# Antibody mutations against an Lrp/AsnC ligand binding domain

The target is an Lrp/AsnC ligand binding domain-containing protein from a Paracoccaceae bacterium.

Target sequence: MHCVFVQFRCTPGRTYEVATAIYDREIVSELFSTSGEWDLIAKVYVPDGADIGHYLSENLFDVPGISRTLTTMTFKAF

Starting Fv, with heavy (HC) and light (LC) chains each numbered sequentially: VH: QVQLQQSRAELARPGASVKMSCKASGYTSNNSNIQWVKQRPGQALEWIGYILIEFGVTKNNQKFKDKATLTADKSSSTAYMQLSSLTSDDSAVYYCARNNPPGSYWGQGTTLTVSS VL: DIVLTQSPAILSVTPGDSVSLSCRASQSVRNYFHWYQQRSHESPRLLITYAAYSMSGIPSRFSGNGSGTDFTLNINSVETEDFGMYFCQQTLNGIATFGGGTKLEIK

Modelled complex:
Amino acid sequence: MHCVFVQFRCTPGRTYEVATAIYDREIVSELFSTSGEWDLIAKVYVPDGADIGHYLSENLFDVPGISRTLTTMTFKAF
Amino acid sequence: QVQLQQSRAELARPGASVKMSCKASGYTSNNSNIQWVKQRPGQALEWIGYILIEFGVTKNNQKFKDKATLTADKSSSTAYMQLSSLTSDDSAVYYCARNNPPGSYWGQGTTLTVSS
Amino acid sequence: DIVLTQSPAILSVTPGDSVSLSCRASQSVRNYFHWYQQRSHESPRLLITYAAYSMSGIPSRFSGNGSGTDFTLNINSVETEDFGMYFCQQTLNGIATFGGGTKLEIK
């Protein structure tokens, strides 16, 4: 599996609703609320051989209340 | 390593209630989705429902809506299932599970025997 | 209610055979579909998630395919540790159901 980080901007007032729906999908390892321009950050494991963008769009980004996402690819864990 | 440790086997009479537990240990997070599954001897798996430990939010199979009550104690990372108004049909092994990546973790099962 | 129908109920094979297990949903579950293995006296183990993606540590002889209503689990060159029960599961809209199971047994 390949690890990526996804940040979410949520519709105002819907952040906890979105967080619950994201957990319901069972593809997120860890999820945190954050300050600043983003509302949530998730640690997501993508299966080897999957198109990362397609996998996330089909299984994560269709959660109602997400207005923006930023996916950060990783190369090496220290 | 993540482990789910379930409470010991239960013996109960018809009409009683029992409460069984599922404690998460190892790499732990109160943001776990804990699912509960019933399996009668030699039969298929039945999904009961889940609980998000951090939020106390539940979803239940309609079949078990009046039978099973899911709760959690996030300070101890423990999920609970209470079964009420027991009948012989409730005799089964009950599993808890966490399917959040990168893995899938199942408890060892709690056997419930309901006998008069 | 979404009903999952597994076939066959029992599949008798010799180690080294390749087999396919079928599961059909009463309505589309998109790719919210999963395969579990349960060996005798063990807890279930998740093999394949979202129809086609192998969980970490699952042998490459296991593969899944399908979408919508028709799903298949393939086991290439069955090994002795593969005998046991196989269950399909759907999780569309956060409400899960399991299929009735296929028993994979030695011929």

All structures, and all gains, losses or ties in binding, are computed rather than measured.

## LC Y32F

Does LC Y32F improve on the starting design's affinity? Yes, the predicted affinity is far better. In CDR-L1, LC Tyr32 only grazes target Arg25, Glu58, Asn59 and Asp62, whereas phenylalanine packs against Arg25. The hydroxyl may have been poorly accommodated here. HC Pro101 also trades a backbone hydrogen bond to target Ser29 for packing on Val28. This mutant becomes the parent, the design to beat.

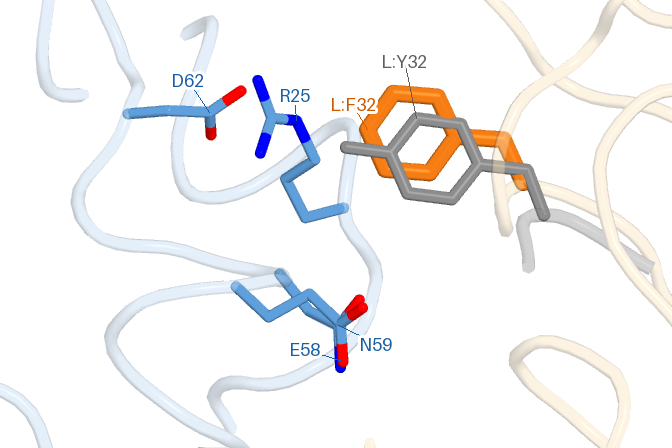
LC Y32F beside target Arg25, Glu58, Asn59 and Asp62, with the old side chain gray, the new one orange and target residues blue. Only one of the repeated predictions is pictured each time, with dashes for its possible hydrogen bonds; the text follows the consensus of the predictions, so the two can differ.

## HC N31Q/E54V

Does HC N31Q/E54V bind better or worse than the parent? Better, by prediction. In CDR-H1, the longer Gln31 keeps asparagine's packing on target Tyr23 and reaches a strand, packing on Glu30 and hydrogen-bonding to the Leu31 backbone. In CDR-H2, Val54 packs on Tyr23, where glutamate made no steady contact. HC Tyr27 gains hydrogen bonds to target Glu30 and Lys43, while HC Asn100 loses its bond to the Val28 backbone. Neither mutation can be credited alone, and both carry forward.

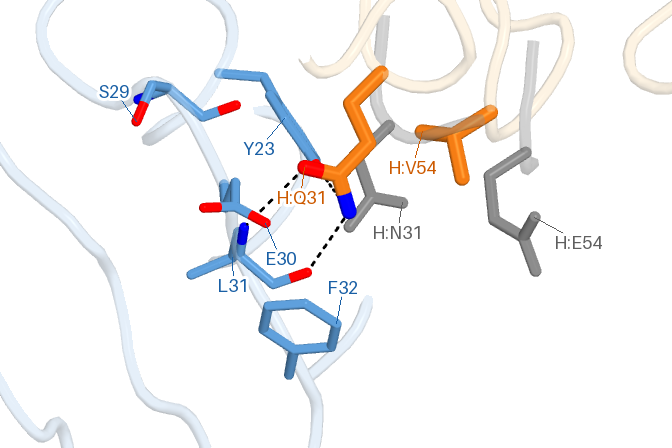
HC N31Q/E54V near target Tyr23, Glu30 and Leu31.

## HC F55I

What does HC F55I do to the strength of the complex? Nothing notable is predicted. Phe55 in CDR-H2 lies against Tyr16, Ala19 and Tyr23 of a target helix, while isoleucine merely brushes Ala19 and Thr20. The ring's packing seems dispensable, but the parent stays.

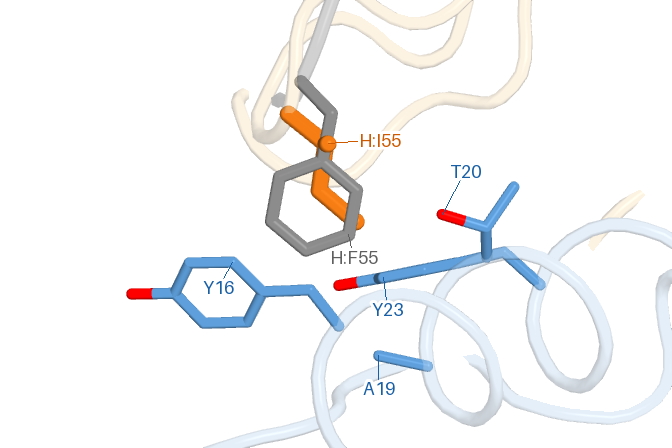
HC F55I beside target Tyr16, Ala19, Thr20 and Tyr23.

## HC N33L

Is the HC N33L mutant better, worse or tied? Better, in the model. Both side chains at this CDR-H1 position only skim target Tyr23, Asp24 and Glu26, so direct contacts do not explain the gain. HC Asn100 recovers its bond to the target's Val28 backbone and HC Tyr27 loses its bond to Lys43, hinting at an indirect effect. This is the new parent.

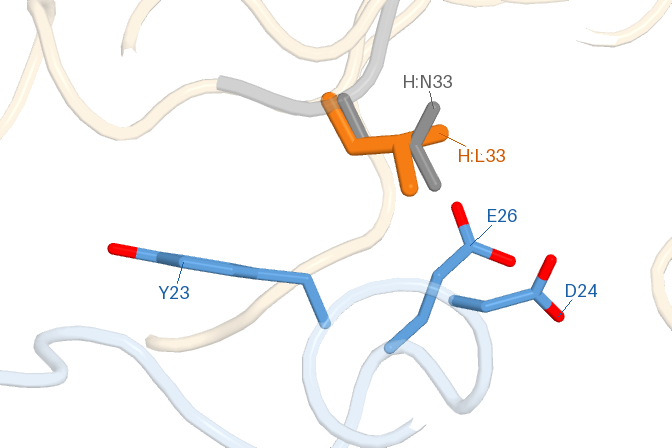
HC N33L near target Tyr23, Asp24 and Glu26.

## LC R30K

Is LC R30K affinity-enhancing, affinity-reducing or neutral? Neutral, as computed. Arg30 in CDR-L1 forms a salt bridge with target Asp62 and a hydrogen bond to the Glu58 backbone. Lysine keeps the charge but hardly reaches Asp62, suggesting that these bonds add little. Arginine stays.

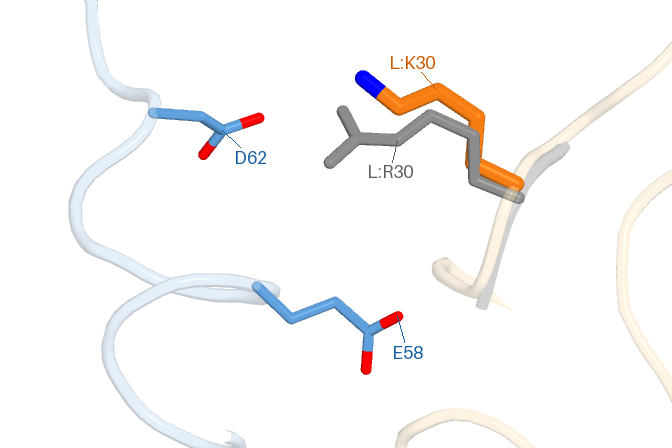
LC R30K with target Glu58 and Asp62.

## LC A52K

What should LC A52K mean for target engagement? Probably no change, the model says. Neither residue at this CDR-L2 position steadily contacts the target, so the added charge presumably finds no partner. The parent is unchanged.

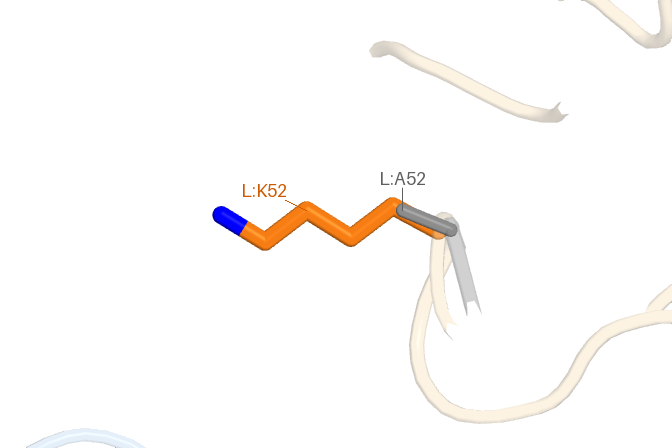
LC A52K, with no target residue close enough to draw.

## HC P102L

Does HC P102L give better affinity than the parent has? No, poorer affinity is predicted. Leucine packs on target Tyr45 as proline does, but neighboring HC Asn100 loses its hold on target Glu26 and Val28, despite new contacts at LC Asn31. Proline's restricted backbone may keep CDR-H3 in shape, and it is retained.

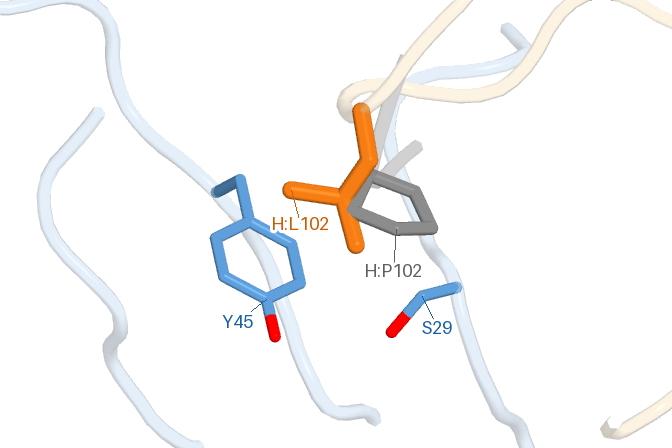
HC P102L beside target Ser29 and Tyr45.

## LC F32L

Does LC F32L leave binding better or worse? Worse, by prediction. Leucine is hydrophobic too, yet it makes only glancing contact with target Arg25, and LC Asn31 shifts its hydrogen bond from target Glu58 to Asn59. A branched side chain may fit this spot less well than a flat ring. LC Phe32 stays.

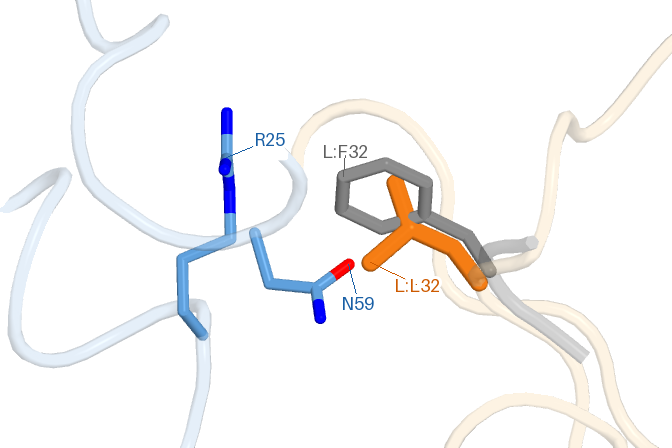
LC F32L near target Arg25 and Asn59.

## LC F32Q

How does LC F32Q affect the strength of the complex? The computed strength hardly changes. Glutamine also gives up the packing on target Arg25, so that loss alone cannot explain leucine's result. A flexible amide may suit these polar surroundings, or new hydrogen bonds from HC Tyr27 and LC Asn31 may compensate. The parent stands.

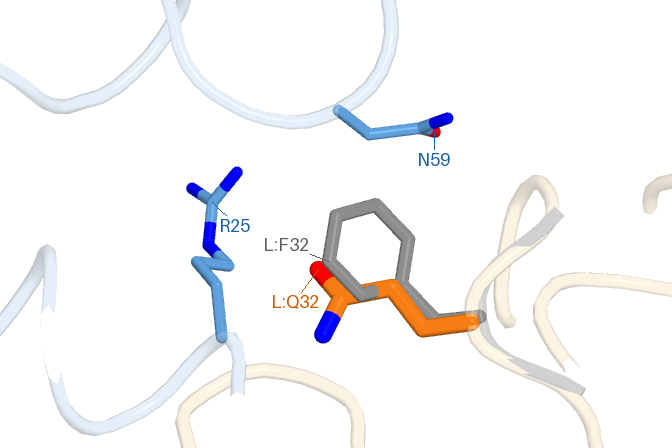
LC F32Q near target Arg25 and Asn59.

## HC N99R

Would you call HC N99R better, worse or a tie? Worse, in the model. Asn99 in CDR-H3 lightly contacts target Glu26. Arginine packs against it and forms a salt bridge, but HC Asn100 loses its own packing there. Crowding may outweigh the charge pairing, and the mutation is dropped.

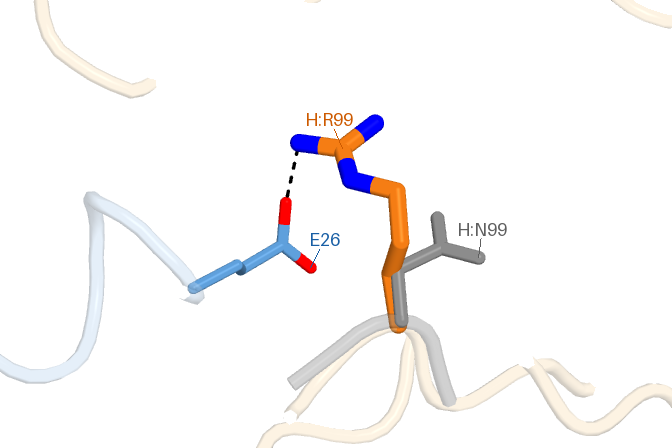
HC N99R with target Glu26.

## HC N99E

Does HC N99E enhance affinity, reduce it or leave it alone? It sharply reduces predicted affinity. The mutant has no reliable modelled pose, so its contacts are unknown. Repulsion between the new carboxylate and target Glu26 is a plausible cause. It is discarded.

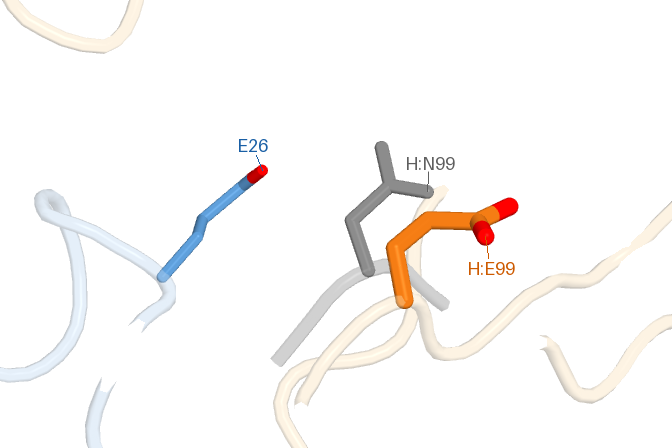
HC N99E near target Glu26.

## HC N99D

What do you expect of HC N99D for target engagement? Far weaker engagement is predicted, again without a trustworthy pose. Aspartate is nearly asparagine's size, which points to negative charge near target Glu26 as the problem. HC Asn99 remains.

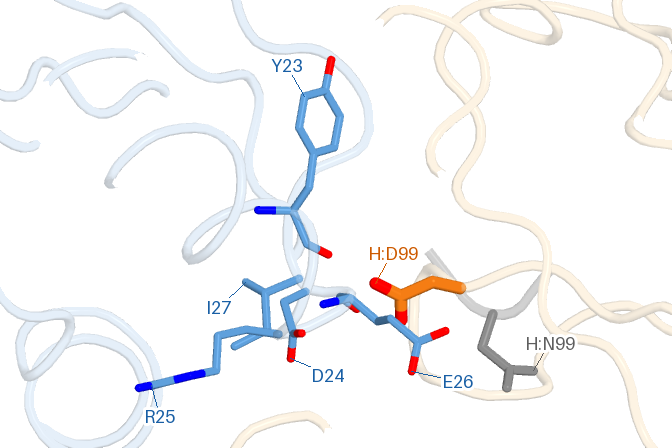
HC N99D laid onto the parent's pose, near target Tyr23 through Ile27.

## LC Y50M

Does LC Y50M improve affinity? No, predicted affinity is about equal. Tyr50 in CDR-L2 hydrogen-bonds to the target's Arg25 backbone and packs on Ile27 and Asn59. Methionine lacks that bond and packs on Tyr55 and Asn59, apparently a fair exchange. The parent is kept.

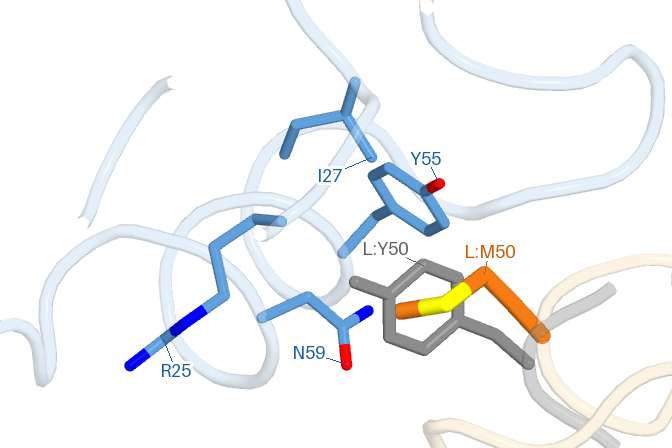
LC Y50M among target Arg25, Ile27, Tyr55 and Asn59.

## HC Q31M/LC Y53K

Is binding better or worse with HC Q31M/LC Y53K? Worse, as modelled. Methionine adds packing on target Phe32 but lacks glutamine's hydrogen bonds to Tyr23 and the Leu31 backbone. In CDR-L2, lysine keeps tyrosine's packing on target Pro47 and Tyr55 but loses Ala50. Either mutation could be responsible, and neither is kept.

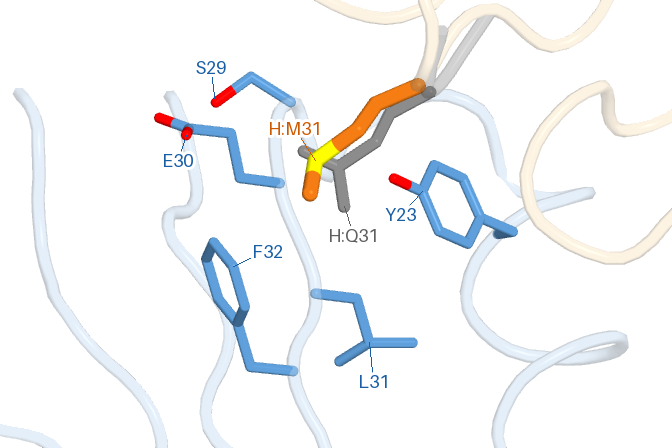
HC Q31M near target Tyr23, Glu30, Leu31 and Phe32.

## HC Q31N/LC G94R

What does HC Q31N/LC G94R do to the complex? It greatly weakens it, by prediction. The shorter HC Asn31 holds target Tyr23 but no longer reaches Glu30 or Leu31. In CDR-L3, where glycine just grazes target Asp24, arginine packs on Asp24 and Arg25, bringing positive charges together. The HC Lys59 salt bridge to Asp24 and the HC Gln35 bond to Glu26 disappear. Bulk and repulsion may contribute, but the mutations cannot be judged separately. Both are dropped.

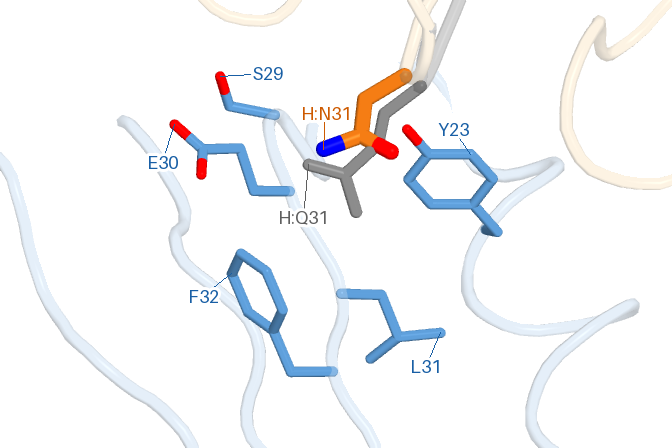
HC Q31N near target Tyr23, Glu30 and Leu31.

## HC N100Q

Is the HC N100Q mutant better, worse or tied? A tie is predicted. The longer amide in CDR-H3 still packs on target Glu26 but misses the hydrogen bond to the Val28 backbone. That bond seems nonessential, or is offset by new contacts at HC Leu33 and LC Asn31. The parent stays.

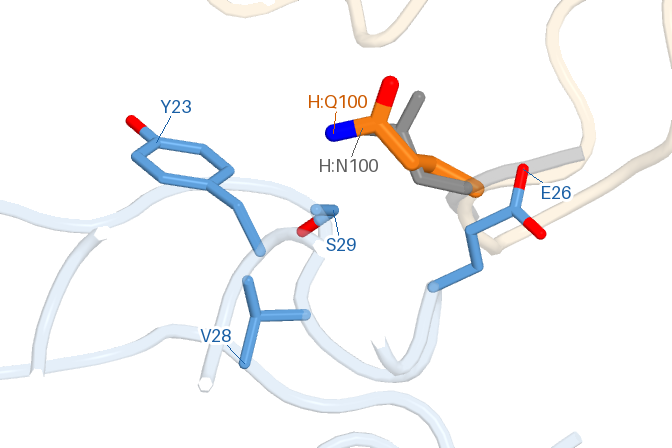
HC N100Q beside target Glu26 and Val28.

## HC L52N

Is HC L52N enhancing, reducing or neutral for affinity? Reducing, as computed. Leu52 in CDR-H2 packs on target Tyr23, which asparagine scarcely contacts. HC Gln31 also loses packing on Tyr23, and HC Tyr27 on target Glu30. The aromatic ring probably favors a nonpolar neighbor here, and leucine is retained.

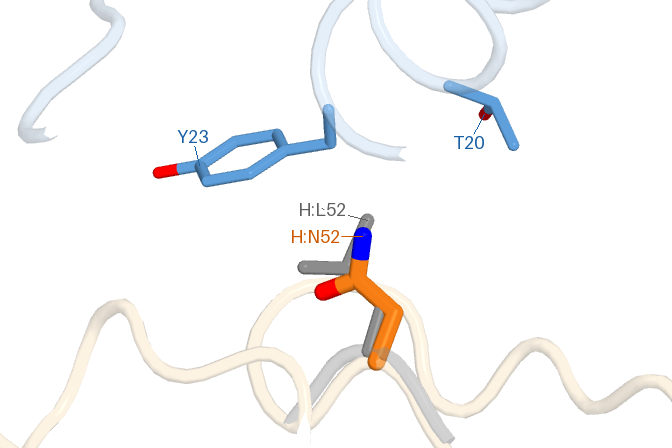
HC L52N beside target Thr20 and Tyr23.

## What the target favors

The best design carries HC N31Q/N33L/E54V and LC Y32F. It is predicted to bind far better than the starting Fv, with a confidently modelled interface.

Its sequence: VH: QVQLQQSRAELARPGASVKMSCKASGYTSNQSLIQWVKQRPGQALEWIGYILIVFGVTKNNQKFKDKATLTADKSSSTAYMQLSSLTSDDSAVYYCARNNPPGSYWGQGTTLTVSS VL: DIVLTQSPAILSVTPGDSVSLSCRASQSVRNFFHWYQQRSHESPRLLITYAAYSMSGIPSRFSGNGSGTDFTLNINSVETEDFGMYFCQQTLNGIATFGGGTKLEIK

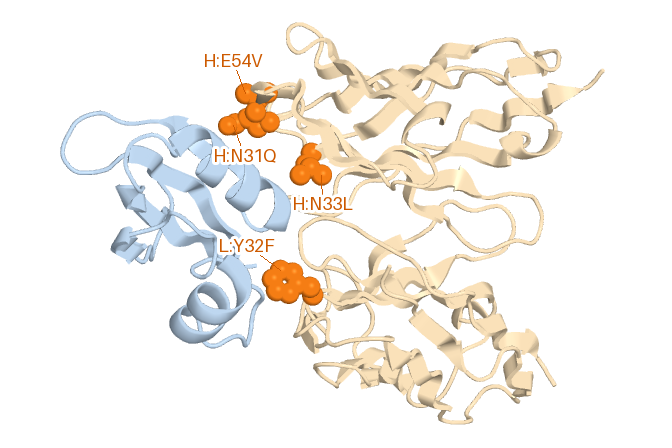
The final complex, with the target pale blue, the binder pale orange and the mutated side chains as orange spheres.

The predictions favor nonpolar packing on target Tyr23, most clearly from HC Leu52. HC Val54 beside it and HC Gln31, an amide long enough to reach the target's strand, succeed as a pair. They also favor leucine at HC 33, proline at HC 102 against target Tyr45, and phenylalanine at LC 32 against target Arg25, where glutamine is tolerated but tyrosine and leucine fare worse. HC Tyr50, Lys59, Gln35 and Pro101 hold the target's Asp24 to Val28 stretch, though their importance is untested.

Near target Glu26, the predictions favor small, neutral asparagine at HC 99. Acids there are best avoided, and even arginine's salt bridge brings a net loss. Arginine at LC 94 and the loss of tyrosine at LC 53 are suspect, though neither is tested alone. HC 55 and 100 and LC 30, 50 and 52 accept the substitutions tried with little predicted change.